The starting design is a 93-residue minibinder that lays its second and third helices against a DUF1476 domain-containing protein from Alphaproteobacteria. All structures and binding effects here are computed, not measured, and may be mistaken.

Target: MSDIFRQKEAAEEAKAAQDDTRRFRQHVAMMRHFGRMIDEECGRPTTDLAEKLADIAVMHGLKGDVMAQLRPVIDASQVSIAEPRLHELLGQARREAGL

Starting design: SSLLDRLFEAADPNDPQVQWLKKQRRMLDEAIQETIDQIEAVEADGSLGDEERKAQVEALEDKLIDLWINDYFFRKAAIEELQEIIAEQAANQ

Modelled complex:
């Protein structure tokens, strides 16, 4: 425990040298767009998945295979959208976020 | 009080984006504190072998570092977004 405080300081300093706040905002925006598109296509409340997927981008970041990372949350929401369509919507969301 | 606190105080509390940013700040703060509490619980757990305790603490510390990195980026993004919201408020007055 006593060294965790120093680890926190080191992590903050390393990330300050590589600050990419624009990328973080783009990832959050992409998730809000993707979740909104799913909500709209399924006739769900307009902000349900938009908020849940944006929460993932904030809490964990988006890394590696984004669809695999989102799959548990999408499955838990019981949406009835075919996988190829989900990938198409994710691509659209990526473009709307400027990625 | 930090710059982020002052910006939250200046921004319209009824703006949906302001409300979402407050929620996100709270969620990150709670996750960080929960992870700290879990480290303390694992360190104090007498039923764990030394190697298992060390492994669990290391995993939780890695999680905590990731949360602190995300919190860092979140705070910078939130400052930028709140400044934009406040500027829009001023332009509409």
């Amino acid at each position: 425990m006593s060294d965790i405080f120093r680890q926190k300081e080191a992590a903050e300093e390393a990330k300050a040298a590589q600050d990419d706040t624009r990328r973080f905002r783009q990832h959050v925006a992409m998730m809000r767009h993707f979740g909104r598109m799913i909500d709209e296509e399924c006739g769900r409340p307009t902000t349900d998945l938009a908020e849940k997927l944006a929460d993932i981008a904030v809490m964990h970041g988006l890394k590696g295979d984004v669809m695999a990372q989102l799959r548990p949350v999408i499955d838990a929401s019981q949406v009835s959208i075919a996988e190829p369509r989900l990938h198409e919507l994710l691509g659209q969301a990526r473009r709307e976020a400027g990625l | 009080s930090s710059l982020l606190d002052r910006l939250f105080e200046a921004a319209d509390p009824n703006d949906p984006q302001v409300q979402w940013l407050k929620k996100q700040r709270r969620m990150l703060d709670e996750a960080i504190q929960e992870t700290i509490d879990q480290i303390e619980a694992v360190e104090a757990d007498g039923s764990l072998g030394d190697e298992e305790r060390k492994a669990q603490v290391e995993a939780l510390e890695d999680k905590l570092i990731d949360l602190w990195i995300n919190d860092y980026f979140f705070r910078k993004a939130a400052i930028e977004e709140l400044q934009e919201i406040i500027a829009e408020q001023a332009a509409n007055q």

The binder's second helix covers target Asp55, Val58 and Met59. Its third helix runs from target Ile4 past Phe24 to Arg25, which meets binder Glu80, Glu81 and Glu84. Every swap below changes the binder, and each candidate is built from and compared with the running best, initially the starting design.

## Candidate 1

Problem: What does Tyr72Arg do in the third helix?

Solution: It is predicted to impair binding. Tyr72 rests against target Lys15 and Ala16, and with arginine no reliable pose emerges. Replacing a ring with a positive charge beside that lysine may be the difficulty.

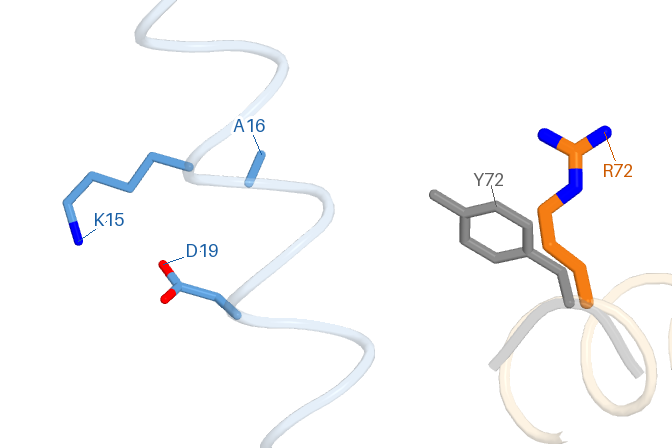
Tyr72Arg near target Lys15, Ala16 and Asp19, with the old side chain gray, the new one orange and target residues blue. Dashes in these pictures mark polar contacts in a single prediction; a bond that most other predictions lack is treated as absent in the text.

## Candidate 2

Problem: How does Leu28Gln fare in the second helix?

Solution: The swap is computed to be unfavorable. Leu28 nestles against target Val58 and Met59, whereas the glutamine version cannot be placed with confidence. A polar amide probably suits this greasy patch poorly.

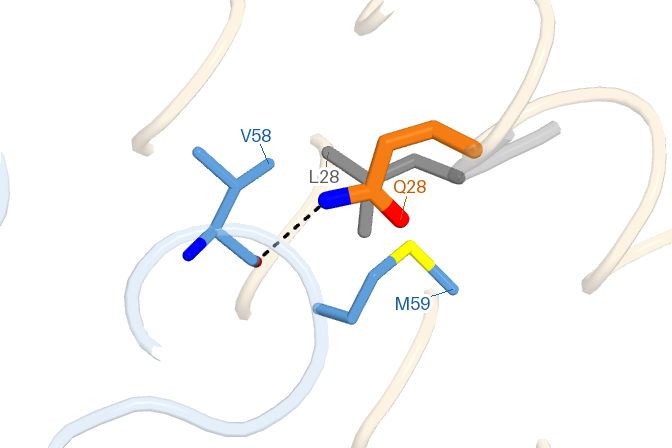
Leu28Gln beside target Val58 and Met59.

## Candidate 3

Problem: What follows from Lys23Ala + Leu64Met + Ala77Pro?

Solution: The set is predicted to impair binding greatly, leaving the pose uncertain. Lys23 loses the charge that pairs with target Asp55, while Leu64 only grazes target Ile4. Proline could distort the helix where Ala77 meets target Phe24 and Arg25, but no swap can be singled out.

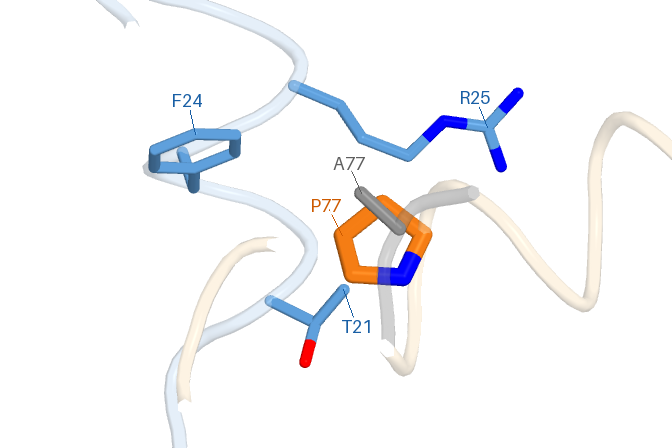
Ala77Pro, overlaid on the earlier pose, with target Thr21, Phe24 and Arg25.

## Candidate 4

Problem: What is the effect of Lys23Leu + Glu43Ile + Phe74Met?

Solution: Together they are computed to be strongly unfavorable, with no dependable pose. Leucine cannot keep the salt bridge to target Asp55, and methionine replaces a ring lying against target Phe24 and Val58. Either loss could matter; Glu43 has no lasting target contact to lose.

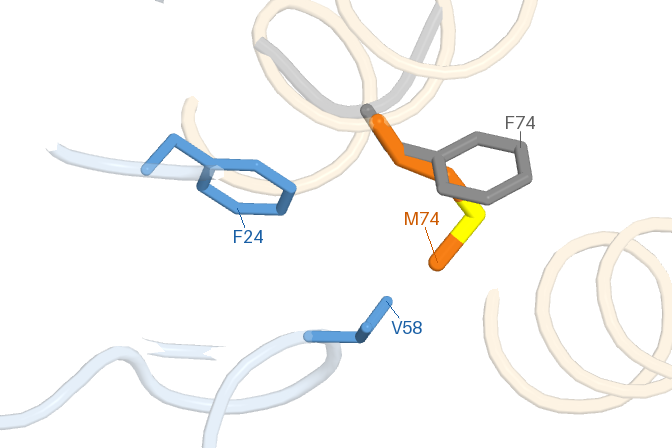
Phe74Met, overlaid on the earlier pose, with target Phe24 and Val58.

## Candidate 5

Problem: What happens with Phe73Gln in the third helix?

Solution: Predicted binding is essentially unchanged, so the starting design stays. Phe73 touches target Lys15, Asp20 and Phe24, while glutamine keeps only the Phe24 contact. The ring appears dispensable at this partly polar spot.

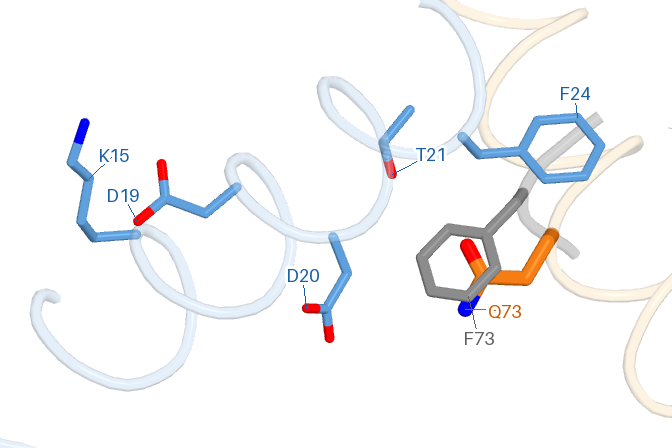
Phe73Gln among target Lys15, Asp19, Asp20, Thr21 and Phe24.

## Candidate 6

Problem: How does Trp68Tyr, an exchange of aromatics, turn out?

Solution: It is computed to be about neutral and is not kept. Trp68 leans on target Ile4 and Lys8, but tyrosine holds no steady contact. Binder Gln17 also loses its hydrogen bond to target Arg32, suggesting that these interactions contribute little.

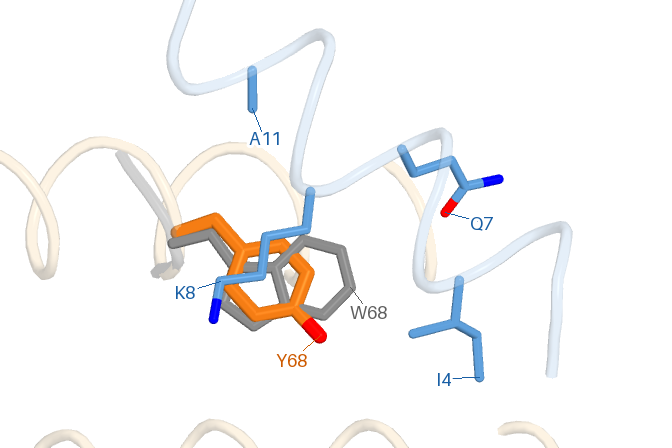
Trp68Tyr near target Ile4, Gln7, Lys8 and Ala11.

## Candidate 7

Problem: What does Lys23Arg bring to the second helix?

Solution: The swap is predicted to improve binding and gives the new running best. Lysine pairs with target Asp55, while arginine bridges to Glu51 as well, probably helped by its longer reach and broad charged tip. Nearby, target Val58 trades contact with binder Trp20 for contact with binder Met27.

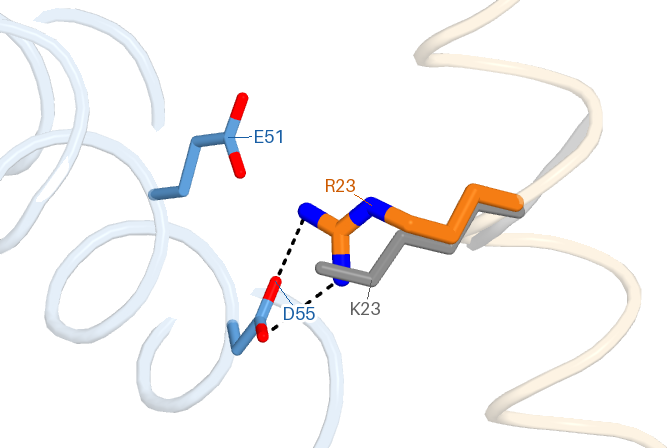
Lys23Arg with target Glu51 and Asp55.

## Candidate 8

Problem: How does Gln17Ala + Arg23Leu + Ala77Glu compare?

Solution: It is computed to be highly unfavorable, and its placement is unreliable. The swaps remove Gln17's hydrogen bond to target Arg32 and Arg23's bridges to target Glu51 and Asp55. Glutamate may also crowd the space Ala77 occupies against target Phe24 and Arg25, though the effects cannot be separated.

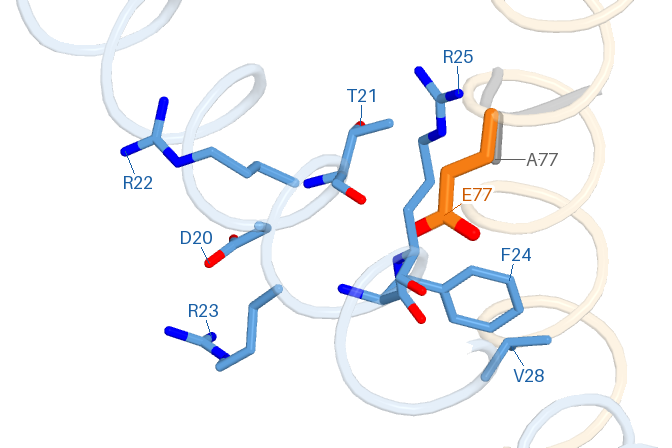
Ala77Glu, overlaid on the earlier pose, near target Thr21, Phe24, Arg25 and Val28.

## Candidate 9

Problem: What comes of Leu67Ala + Lys76Pro + Glu81Lys in the third helix?

Solution: A large impairment of binding is predicted, without a trustworthy pose. Leu67 merely brushes target Met59, and Lys76 rests on target Thr21. Proline may bend the helix, while reversing Glu81's charge could turn a salt bridge with target Arg25 into repulsion.

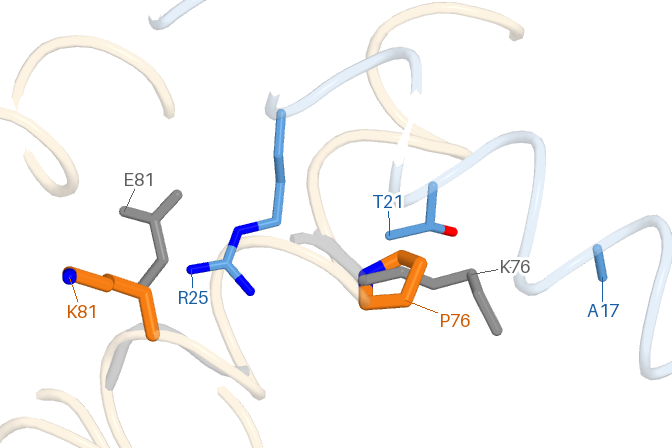
Glu81Lys and Lys76Pro, overlaid on the earlier pose, with target Ala17, Thr21 and Arg25.

## Candidate 10

Problem: Where does Ala77Ile + Glu80Gly + Glu84Asp lead?

Solution: This combination is computed to be very unfavorable, and no convincing pose results. Isoleucine adds bulk where Ala77 fits against target Phe24 and Arg25. Glycine deletes Glu80's bridge to that arginine, and aspartate shortens Glu84's reach toward it, so any of them could contribute.

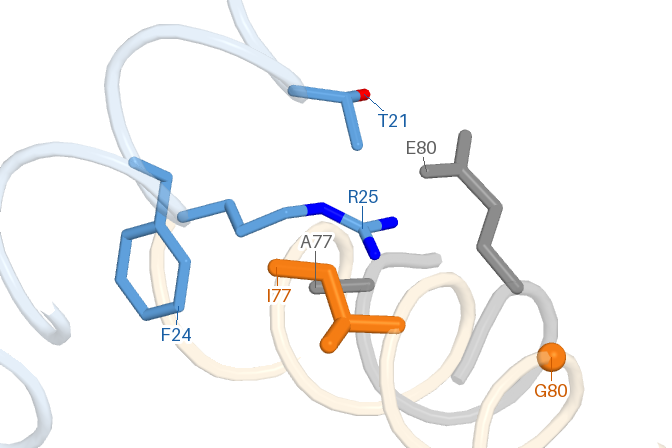
Ala77Ile and Glu80Gly by target Thr21, Phe24 and Arg25.

## Candidate 11

Problem: What results from Met27Glu + Phe73Gln + Lys76Arg?

Solution: The trio is predicted to improve binding, and all are carried forward. Arg76 keeps lysine's contact with target Thr21 and adds a hydrogen bond to it. Gln73 touches target Asp20 and Phe24, as the ring does. Glu27 keeps methionine's contact with target Met59, but loses Val58 and brings a like charge near Asp55.

Elsewhere, binder Trp20 shifts from target Arg32 toward Ala54 and Val58 and hydrogen-bonds to Asp55. Binder Gln17 loses its bond to target Arg32, and binder Asn70 its packing against target Met59. The new hydrogen bonds may outweigh these costs, but the credit belongs to the set.

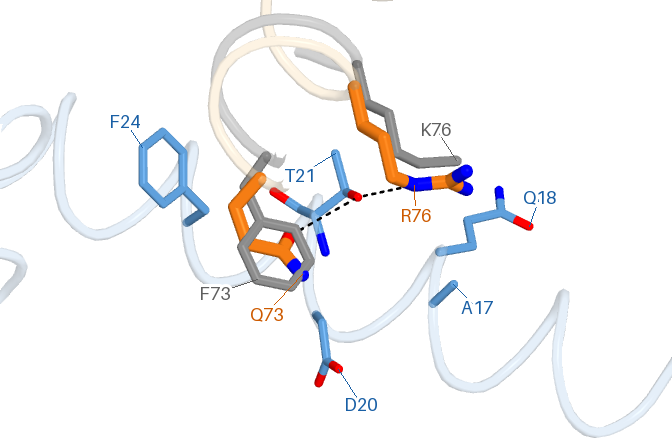
Phe73Gln and Lys76Arg with target Ala17, Gln18, Asp20, Thr21 and Phe24.

## Candidate 12

Problem: What does Glu84Thr do late in the third helix?

Solution: Binding is predicted to be impaired. Glu84 forms a salt bridge with target Arg25, whereas short, uncharged threonine makes no lasting contact. Binder Glu81 also stops packing against that arginine, so the acidic cluster seems to work as a unit.

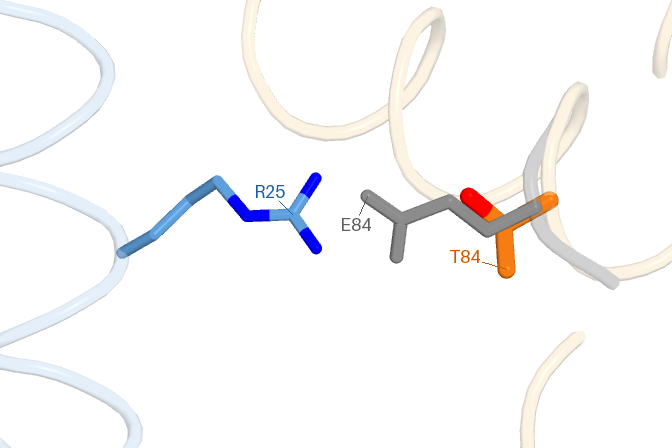
Glu84Thr beside target Arg25.

## Candidate 13

Problem: How does Leu67Asn + Arg76Lys + Glu80Tyr fare?

Solution: The computed effect is strongly unfavorable, with the pose left in doubt. Tyrosine cannot replace Glu80's charge pairing with target Arg25, and asparagine makes Leu67's site at the edge of target Met59 polar. Lysine may forfeit Arg76's hydrogen bond to target Thr21, although earlier designs dock with lysine there.

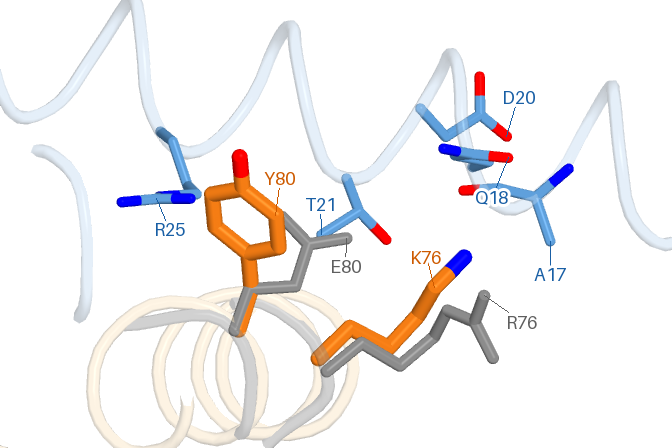
Arg76Lys and Glu80Tyr, overlaid on the earlier pose, near target Ala17, Thr21 and Arg25.

## Candidate 14

Problem: What happens with Arg23Glu + Phe74Tyr + Arg76Glu?

Solution: These swaps are predicted to impair binding severely, and no pose is credible. Glu23 would face its like charges, target Glu51 and Asp55. Tyrosine adds a hydroxyl where Phe74 meets nonpolar target Phe24 and Val58, and Glu76 replaces the arginine bonded to target Thr21. Their separate costs are unknown.

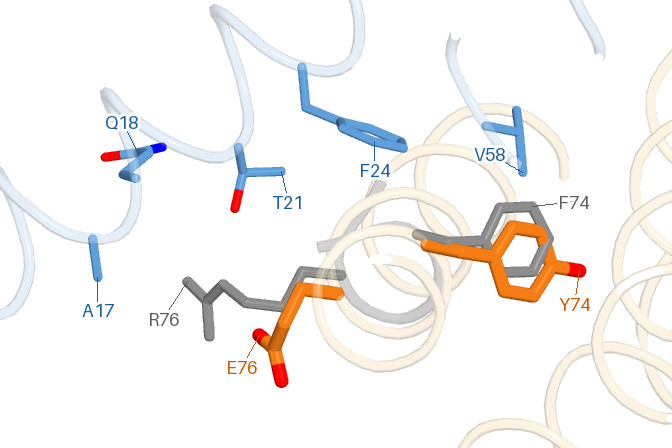
Phe74Tyr and Arg76Glu near target Ala17, Thr21, Phe24 and Val58.

## Candidate 15

Problem: What does Asn70Gln, which lengthens a side chain, change?

Solution: It is computed to be sharply unfavorable. Asn70 hydrogen-bonds to the backbone of target Met59, and with glutamine the binder finds no reliable placement. A backbone partner has little freedom to adjust, so the extra carbon probably misplaces the amide.

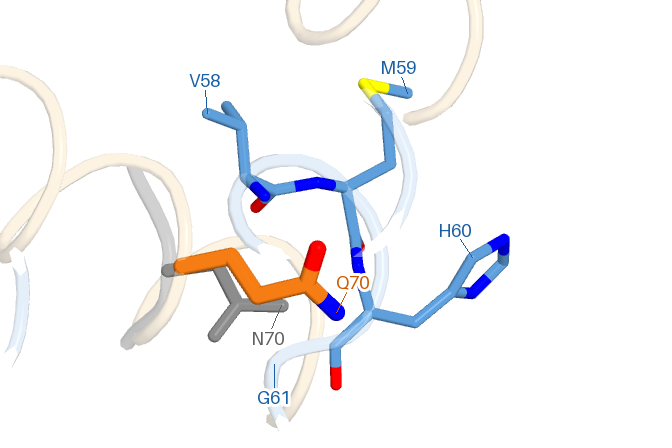
Asn70Gln, overlaid on the earlier pose, with target Val58, Met59, His60 and Gly61.

## Candidate 16

Problem: How does Gln24Met turn out in the second helix?

Solution: It is predicted to improve binding greatly and is kept. Methionine gives up glutamine's hydrogen bond to target Asp55 but still lies against Asp55 and Val58. With no new contact to explain the gain, a plausible inference is that a flexible nonpolar chain suits Val58 better, while binder Arg23 and Trp20 satisfy the aspartate.

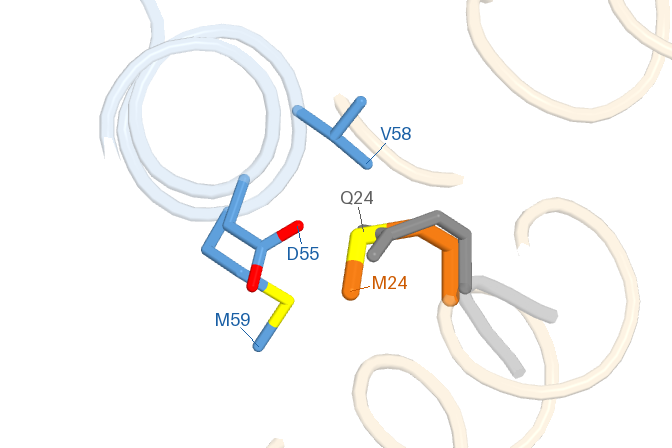
Gln24Met with target Asp55, Val58 and Met59.

## What this target wants

The best design overall carries Lys23Arg + Gln24Met + Met27Glu + Phe73Gln + Lys76Arg. It has a confidently modelled interface and is predicted to bind far better than the start.

Final design: SSLLDRLFEAADPNDPQVQWLKRMRRELDEAIQETIDQIEAVEADGSLGDEERKAQVEALEDKLIDLWINDYQFRRAAIEELQEIIAEQAANQ

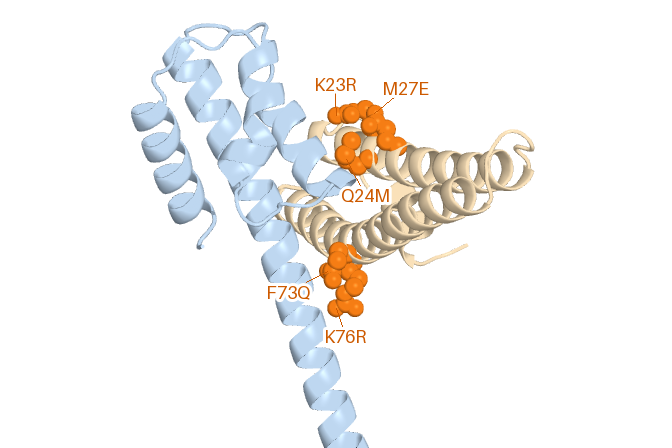
The final complex, with the target pale blue, the binder pale orange and side chains changed from the start as orange spheres.

The predictions favor nonpolar cover for target Phe24, Val58 and Met59, supplied by binder Met24, Leu28 and Phe74, with Trp20 alongside. Around it they favor matched charges: binder Arg23 for target Glu51 and Asp55, and binder Glu80, Glu81 and Glu84 for target Arg25. Binder position 70 appears to need asparagine's exact length to meet the target backbone. Small Ala77 and hydrogen-bonding Arg76 also fit, though both positions are tested only in combinations. Binder positions 68 and 73 tolerate tyrosine and glutamine, respectively.

The predictions argue against Leu28Gln, Asn70Gln, Tyr72Arg and Glu84Thr. On evidence from combined swaps alone, they also discourage prolines in the third helix, bulk at binder position 77, replacing Phe74, and removing or reversing the charges that face target Asp55 and Arg25.